Client: My nanobody is modelled covering the last helix and both chain ends of a four helix bundle protein from Dyadobacter. The target sequence is MRLEDLQIYQMAMKLGEDVWQIISEWSYWDKEAFGKQLIRAADSIAANLAEGFGRYHLKDSLNFCYYSRGSLKETISWLTKACNRNLLSKEKFEELTQLCNTLSIKLNNYIKTLRVPNFTVNK

The starting binder is EVQLVESGGGLVQAGESLRLSCAASGSTGIFYLMGWYRQPPGKQREGVAAIDINRYIYYAESVKGRFAISKANAKNTVYLQMNSLRPEDTAVYYCKVWDDDGEYWGQGTQVTVSS

Here is the predicted structure of the unmutated complex.
């Protein structure tokens, strides 16, 4: 099974692209003040999933999923600020946060599969 | 709408073998993990074995070397081969599967091992 087949990865990649498109229309000052931090947080969601998926040890994979979840929360925080400062329409804000909320639920379900009770790997 | 169909339980003598199967259907995605839990009489439900989407296999220490889990990907079916059964393996055995929307339990199948 490939990383690209994971729905949570596909959704995280889409979120990063959507954020990129939004900030590309911002002024230079808004990109410097918010844009860089917002896109870094949004892209980190998928990047952390990718790093965790490549790991052999389940504990390392789990840690990267927690980092991804943290980046998702940070992305919501930046999106909220952008909306409050009229850099993002309320309609687009609601669309992106609905995507974030759905991704959060699915990510938590994926994390549960990495926290299965203590089993011994038998290979 | 995930559906689990379990089979293969029954009554056997100590030292004999049983094979459990669980066919899963109705997921909108893929199953990240498929496995077996058991609840011995008067005890808490405990993990037995699991297999993930990358074919990594996990066993409880108490069954390692005696039980073998396997998966038929084309059918979304997981199997538990239980060899060298002991009376302490007596339990209701539950199939459990996980997808990106949740986790799902089978109805359970009784395995009874008499001495």
């Amino acid at each position: 099974m490939r990383l690209e087949d994971l729905q949570i990865y596909q959704m995280a990649m889409k979120l990063g692209e959507d954020v990129w498109q939004i900030i590309s229309e911002w002024s230079y000052w808004d990109k410097e003040a918010f844009g860089k931090q917002l896109i870094r947080a949004a892209d980190s969601i998928a990047a952390n999933l990718a790093e965790g998926f490549g790991r052999y040890h389940l504990k390392d994979s789990l840690n990267f999923c927690y980092y991804s979840r943290g980046s998702l929360k940070e992305t919501i925080s930046w999106l909220t600020k952008a909306c409050n400062r009229n850099l993002l329409s309320k309609e687009k804000f609601e669309e992106l946060t609905q995507l974030c909320n759905t991704l959060s639920i699915k990510l938590n379900n994926y994390i549960k599969t990495l926290r299965v009770p203590n089993f011994t790997v038998n290979k | 709408e995930v559906q689990l169909v379990e089979s293969g339980g029954g009554l056997v003598q100590a030292g004999e073998s049983l094979r459990l199967s669980c066919a899963a259907s109705g997921s909108t995605g893929i199953f990240y993990l498929m496995g077996w839990y058991r609840q011995p009489p008067g005890k808490q439900r405990e993990g037995v074995a699991a297999i993930d989407i990358n074919r990594y296999i996990y066993y409880a220490e108490s069954v390692k070397g005696r039980f073998a889990i396997s998966k038929a990907n084309a059918k979304n079916t997981v199997y538990l081969q239980m060899n060298s059964l002991r009376p302490e393996d007596t339990a209701v055995y539950y199939c459990k599967v996980w997808d990106d929307d949740g986790e799902y339990w089978g109805q359970g199948t009784q395995v009874t091992v008499s001495s």

What does that surface offer?

Consultant: Nonpolar patches at target Met1, Leu6, Tyr110 and Phe119, with positive charge at Lys106 and Lys112. Numbering is sequential along each chain, with no antibody scheme. All structures and binding effects here are computed and would need experimental confirmation.

Client: Each round alters the best binder so far, our reference. Would Tyr32Ile with Ala50Val be a step backward?

Consultant: Yes, predicted binding worsens sharply. Binder Tyr32, in CDR1, rests against target Leu6, Tyr110 and Thr113, while Ala50, in CDR2, meets target Phe119. The variant has no reliable pose, and either replacement could be responsible.

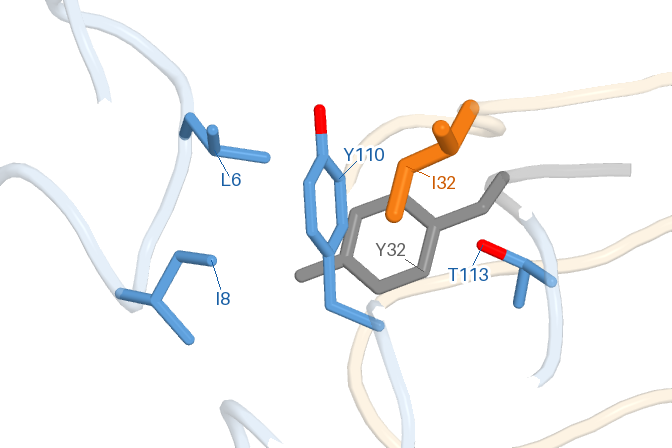
Tyr32Ile near target Leu6, Tyr110 and Thr113, with the old side chain gray, the new one orange and target residues blue. These views use one predicted model apiece and draw its polar contacts as dashes; some don't hold up in repeat predictions, and the text doesn't count them.

Client: Would it bind better or worse after Ala50Pro and Asp101Ser?

Consultant: Much worse, in prediction, with no dependable placement. Proline may distort the backbone facing target Phe119, and serine cannot reproduce the salt bridge from Asp101, in CDR3, to target Lys106. Their effects are inseparable here.

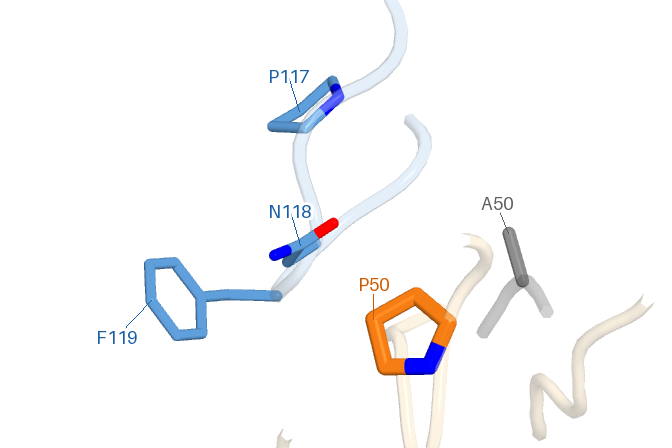
Ala50Pro near target Pro117 and Phe119.

Client: After Tyr32Lys and Ile57Asn, how well does it bind?

Consultant: Probably far less well; its position becomes uncertain. Binder Ile57 has no lasting target contact, so I suspect the lysine, which brings charge to target Leu6 and Tyr110, though it isn't isolated.

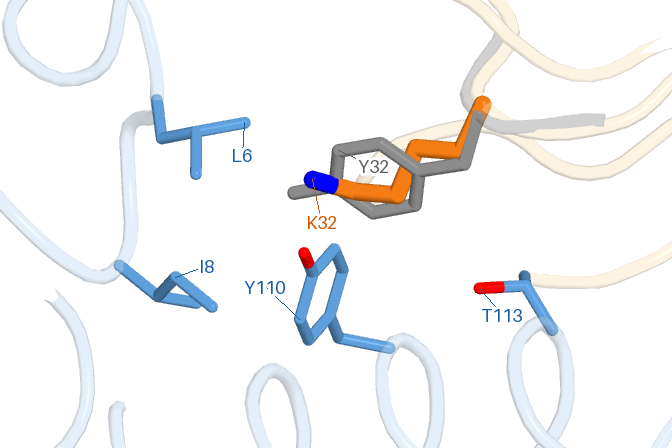
Tyr32Lys laid onto the earlier pose, near target Leu6, Tyr110 and Thr113.

Client: Give me a call on Asp100Gly: keep, cut, or indifferent?

Consultant: Cut; predicted binding falls steeply. Binder Asp100 forms a salt bridge with target Lys106, and its backbone hydrogen-bonds to target Asn109. Glycine removes the charge and may loosen CDR3, which could explain why no convincing pose remains.

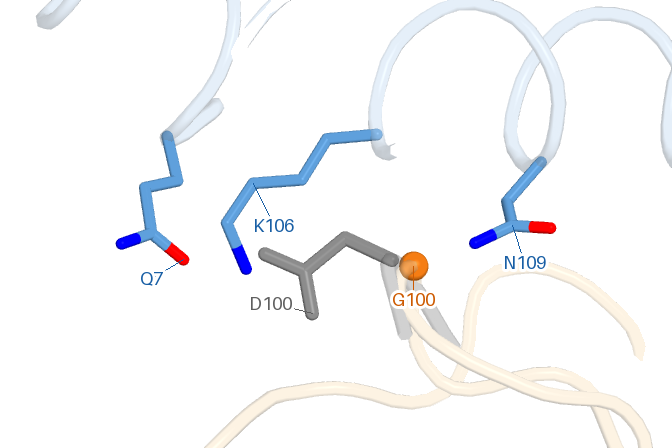
Asp100Gly laid onto the earlier pose, near target Lys106 and Asn109.

Client: Is Trp98Ile with Gly102Glu something I'd regret ordering?

Consultant: Probably; modelled binding is far worse, without a trustworthy pose. Binder Trp98 leans on target Thr113, and Gly102 grazes target Asn109. Losing the broad ring or crowding the glycine's space might each upset CDR3.

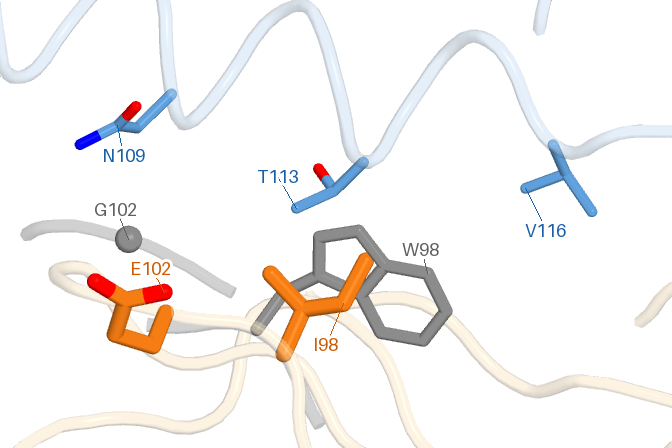
Trp98Ile and Gly102Glu near target Asn109 and Thr113.

Client: Would Asp52Gln with Tyr56Ala be a step backward?

Consultant: No, a predicted step forward, and the pair becomes the reference. Binder Asp52 has no stable contact, whereas the longer, neutral glutamine hydrogen-bonds to the target's Thr113 backbone. Alanine gives up only a glancing touch on the target's own Tyr56, and binder Tyr32 gains target Met1. The new bond plausibly helps, but the replacements share the credit.

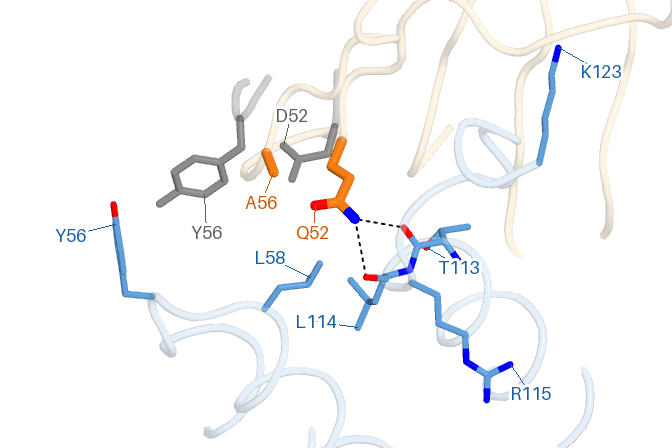
Asp52Gln and Tyr56Ala near target Tyr56, Thr113 and Leu114.

Client: Better or worse after Ile30Gln, Arg55Asn and Ala56Tyr?

Consultant: Better, as modelled, so all three carry forward. Binder Ile30 lies against target Met1 and Asp5; glutamine instead hydrogen-bonds to the backbone of target Asp5 and Gln7. Binder Asn55 brushes target Met1, where arginine held nothing.

The pose shifts, and the restored tyrosine nestles against target Tyr56, His57, Leu58 and Ser61, hydrogen-bonding to that loop's backbone. Binder Tyr32 trades target Met1 and Leu6 for Asn109, and binder Gln52 reaches target Leu114. Exposed backbone seems to suit these hydrogen-bond donors, though none is isolated.

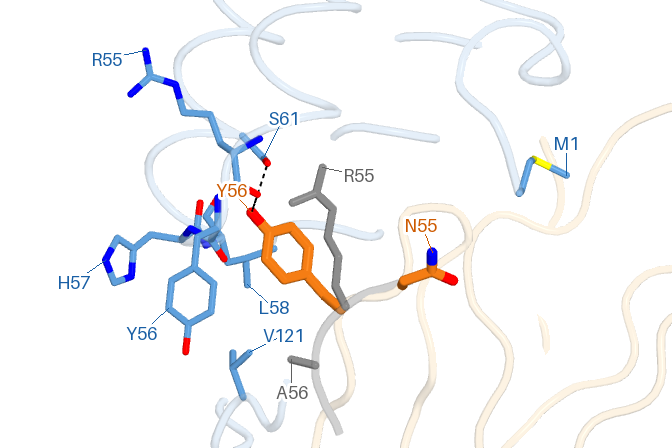
Ala56Tyr and Arg55Asn near target Met1, Tyr56, His57 and Leu58.

Client: After Tyr32Asp, Ile53Trp and Tyr56Glu, how well does it bind?

Consultant: Probably far less well, with no settled pose. Acids replace the rings lying against target Tyr110 and Leu58, while tryptophan may overfill binder Ile53's place among target Met1, Leu6 and Tyr110. Any of these could contribute.

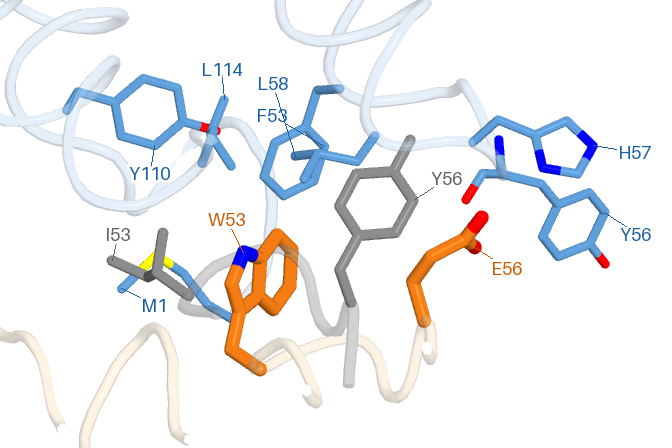
Tyr56Glu and Ile53Trp near target Met1, His57, Leu58 and Tyr110.

Client: Your call on Tyr32Arg alone?

Consultant: Cut; expected binding drops heavily, and the pose is unresolved. The tyrosine covers target Asn109, Tyr110 and Thr113 and hydrogen-bonds to the target's Lys106 backbone. This isolates the position, and suggests a flexible, charged chain cannot stand in for a flat ring against this helix.

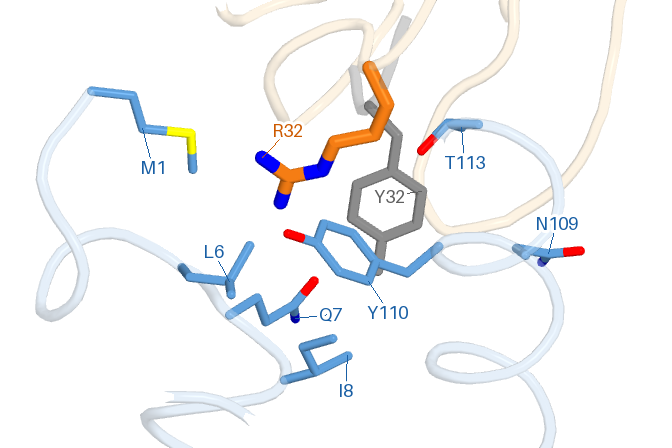
Tyr32Arg near target Asn109, Tyr110 and Thr113.

Client: Would I regret ordering Gln30Val with Tyr58Phe?

Consultant: Not really; predicted binding is about unchanged, so the reference stays. Valine exchanges glutamine's hydrogen bonds to target Asp5 and Gln7 for contact with target Met1. Binder Phe58 keeps the tyrosine's partners, target Leu58 and Phe119. Both replacements could be neutral, or they could cancel.

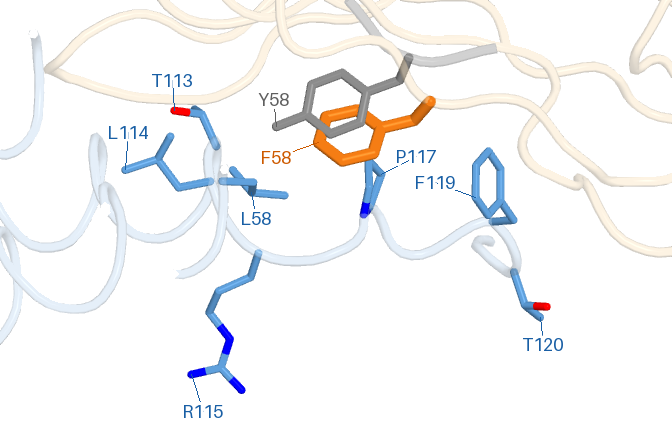
Tyr58Phe near target Leu58 and Phe119.

Client: Would Tyr32Asp, Gln52Glu and Ile53Trp be a step backward?

Consultant: Yes, a large predicted one, leaving no credible pose. Glutamate lacks the amide donor that binder Gln52 can offer target Thr113, and puts charge beside target Leu114. But the other two replacements already featured in a sharp decline, so glutamate's share is unknown.

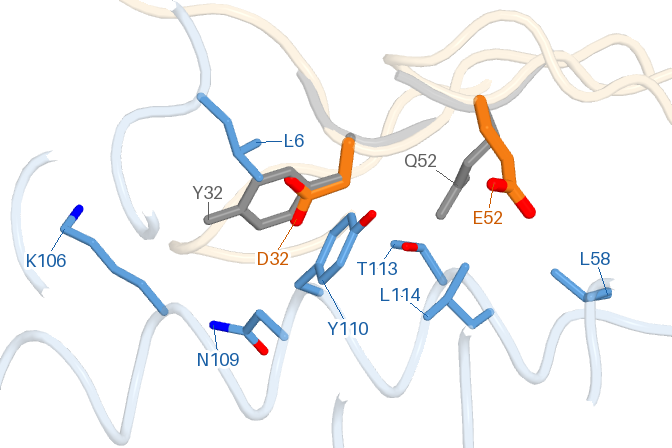
Tyr32Asp and Gln52Glu laid onto the earlier pose, near target Tyr110, Thr113 and Leu114.

Client: Better or worse after Gly29Arg, Tyr56Phe and Tyr58Leu?

Consultant: Much worse, the prediction says. Binder Phe56 keeps the ring contacts but, lacking a hydroxyl, loses the hydrogen bonds to the target backbone from Arg55 to Leu58. That is my main suspect, though unproven. The new leucine retains its predecessor's contacts and adds target Val116, which binder Leu33 loses. Arginine, like glycine, only skims target Gln7.

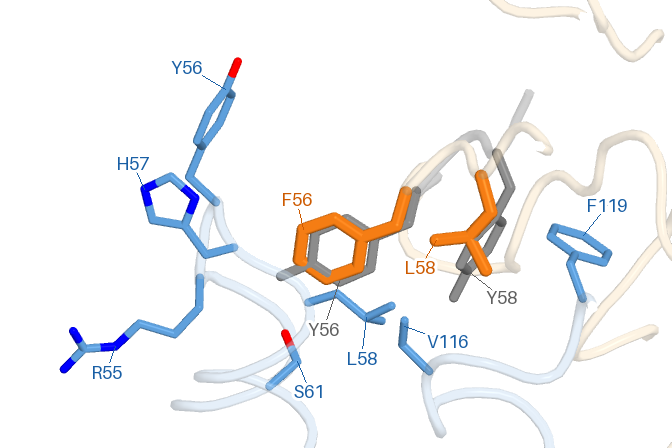
Tyr56Phe and Tyr58Leu near target Arg55, His57, Leu58 and Phe119.

Client: After Tyr32Ile, Ile57Val and Tyr59Val, how well does it bind?

Consultant: Probably less well. Isoleucine still meets target Tyr110 and Thr113 but loses Asn109 and the bond to Lys106. The valines preserve strand-like backbone pairing with target Asn122 and Thr120, although the side-chain contact from binder position 59 to Asn122 disappears. Reduced helix coverage may contribute, but other contacts rearrange too.

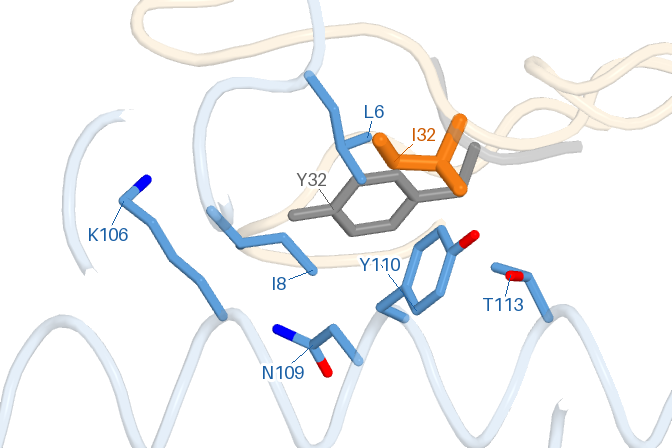
Tyr32Ile near target Lys106, Asn109, Tyr110 and Thr113.

Client: Keep, cut, or indifferent on Tyr58Phe alone?

Consultant: Keep; predicted binding improves, making this the reference. Beyond target Leu58 and Phe119, the ring now reaches Val116 and Val121, so shedding the hydroxyl seems to suit this greasy patch. Binder Asn54 gains a hydrogen bond to the target's Phe53 backbone, and binder Asp101 regains its salt bridge. Binder Tyr56 adds target Leu114 while losing some hydrogen bonds. Gln30Val therefore probably masked this benefit earlier.

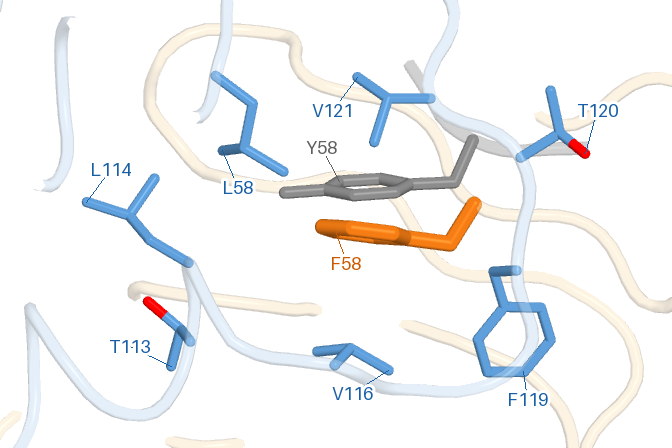
Tyr58Phe near target Leu58, Val116, Phe119 and Val121.

Client: Is Tyr59Phe an order I'd regret?

Consultant: Not really; computed binding stays level, and we retain tyrosine. Its backbone hydrogen bond with target Thr120 gives way to a faint touch on target Phe119. The contacts don't explain why that costs nothing evident.

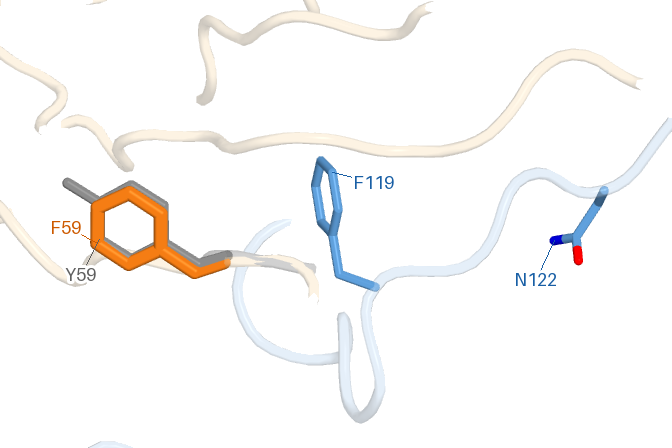
Tyr59Phe near target Phe119 and Asn122.

Client: Would Gln30Val with Tyr32Arg be a step backward?

Consultant: Yes, predicted binding deteriorates badly, with no clear placement. The pair removes the amide bonding to target Asp5 and Gln7 and the ring against target Tyr110. Arginine alone did similar damage, so it may be sufficient here.

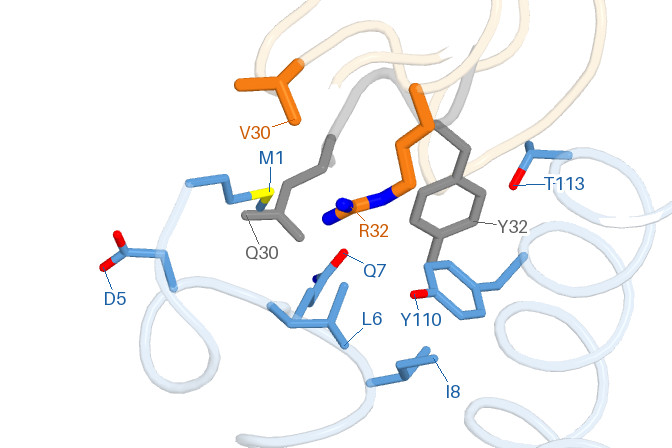
Tyr32Arg and Gln30Val near target Asp5, Gln7 and Tyr110.

Client: Better or worse after Asn54Leu and Ile57Thr?

Consultant: Neither; it is expected to be similar, so the reference stands. Leucine surrenders the hydrogen bond to target Phe53 but lies against that residue and Tyr110. Threonine loses the backbone pairing with target Asn122, while binder Tyr56 gains bonds to target His57 and Ser61. Gains and losses may balance.

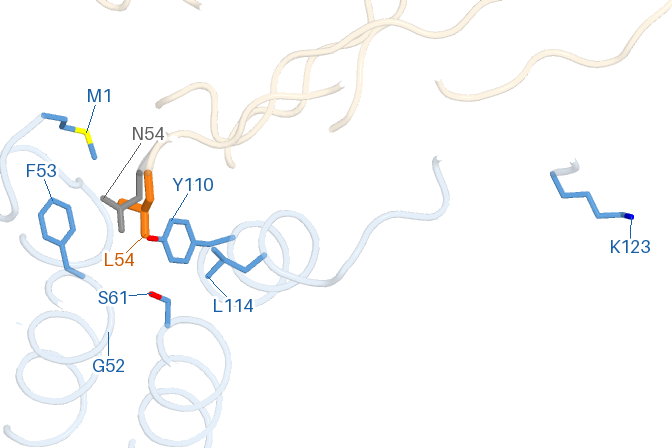
Asn54Leu near target Phe53 and Tyr110.

Client: After Asn54Leu, Ile57Thr and Asp100Gln together, how well does it bind?

Consultant: Probably less well. Leucine meets only target Phe53, and threonine again lacks a stable partner. Glutamine keeps the backbone bond to target Asn109 and adds a hydrogen bond to target Gln7, but forfeits the Lys106 salt bridge. Since the other two were neutral together, this points to the lost charge, consistent with Asp100Gly.

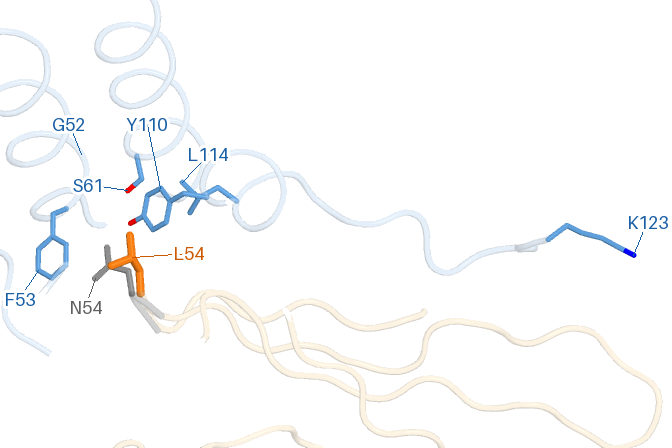
Asn54Leu near target Phe53, Tyr110 and Leu114.

Client: Which design comes out best overall?

Consultant: The one carrying Ile30Gln, Asp52Gln, Arg55Asn and Tyr58Phe, with Tyr56 restored. It has a confidently modelled interface and far better predicted binding than the start. Its sequence is EVQLVESGGGLVQAGESLRLSCAASGSTGQFYLMGWYRQPPGKQREGVAAIQINNYIFYAESVKGRFAISKANAKNTVYLQMNSLRPEDTAVYYCKVWDDDGEYWGQGTQVTVSS

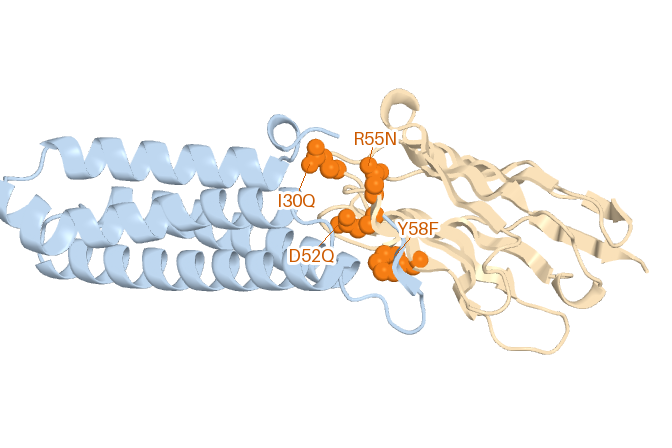
The final complex, target pale blue and binder pale orange, with side chains that differ from the start as orange spheres.

Client: So what does this target want from a binder?

Consultant: Along the target's last helix, the predictions favor binder Tyr32 against Tyr110 and Thr113, and an acidic binder Asp100 facing Lys106. These have direct support from single replacements, as does binder Phe58 in the nonpolar patch of target Leu58, Val116, Phe119 and Val121.

With less certainty, they favor hydrogen-bond donors: binder Gln30 for the target's N-terminal backbone, Gln52 for target Thr113, and Tyr56 for the loop around target His57. Binder Ala50, Ile53, Trp98 and Asp101 seem worth retaining, though they only changed alongside other residues. Positions 54, 57 and 59 tolerate some variation.

They argue against charged or smaller side chains at binder position 32, removing the acid at 100 and, tentatively, losing the hydroxyl at 56.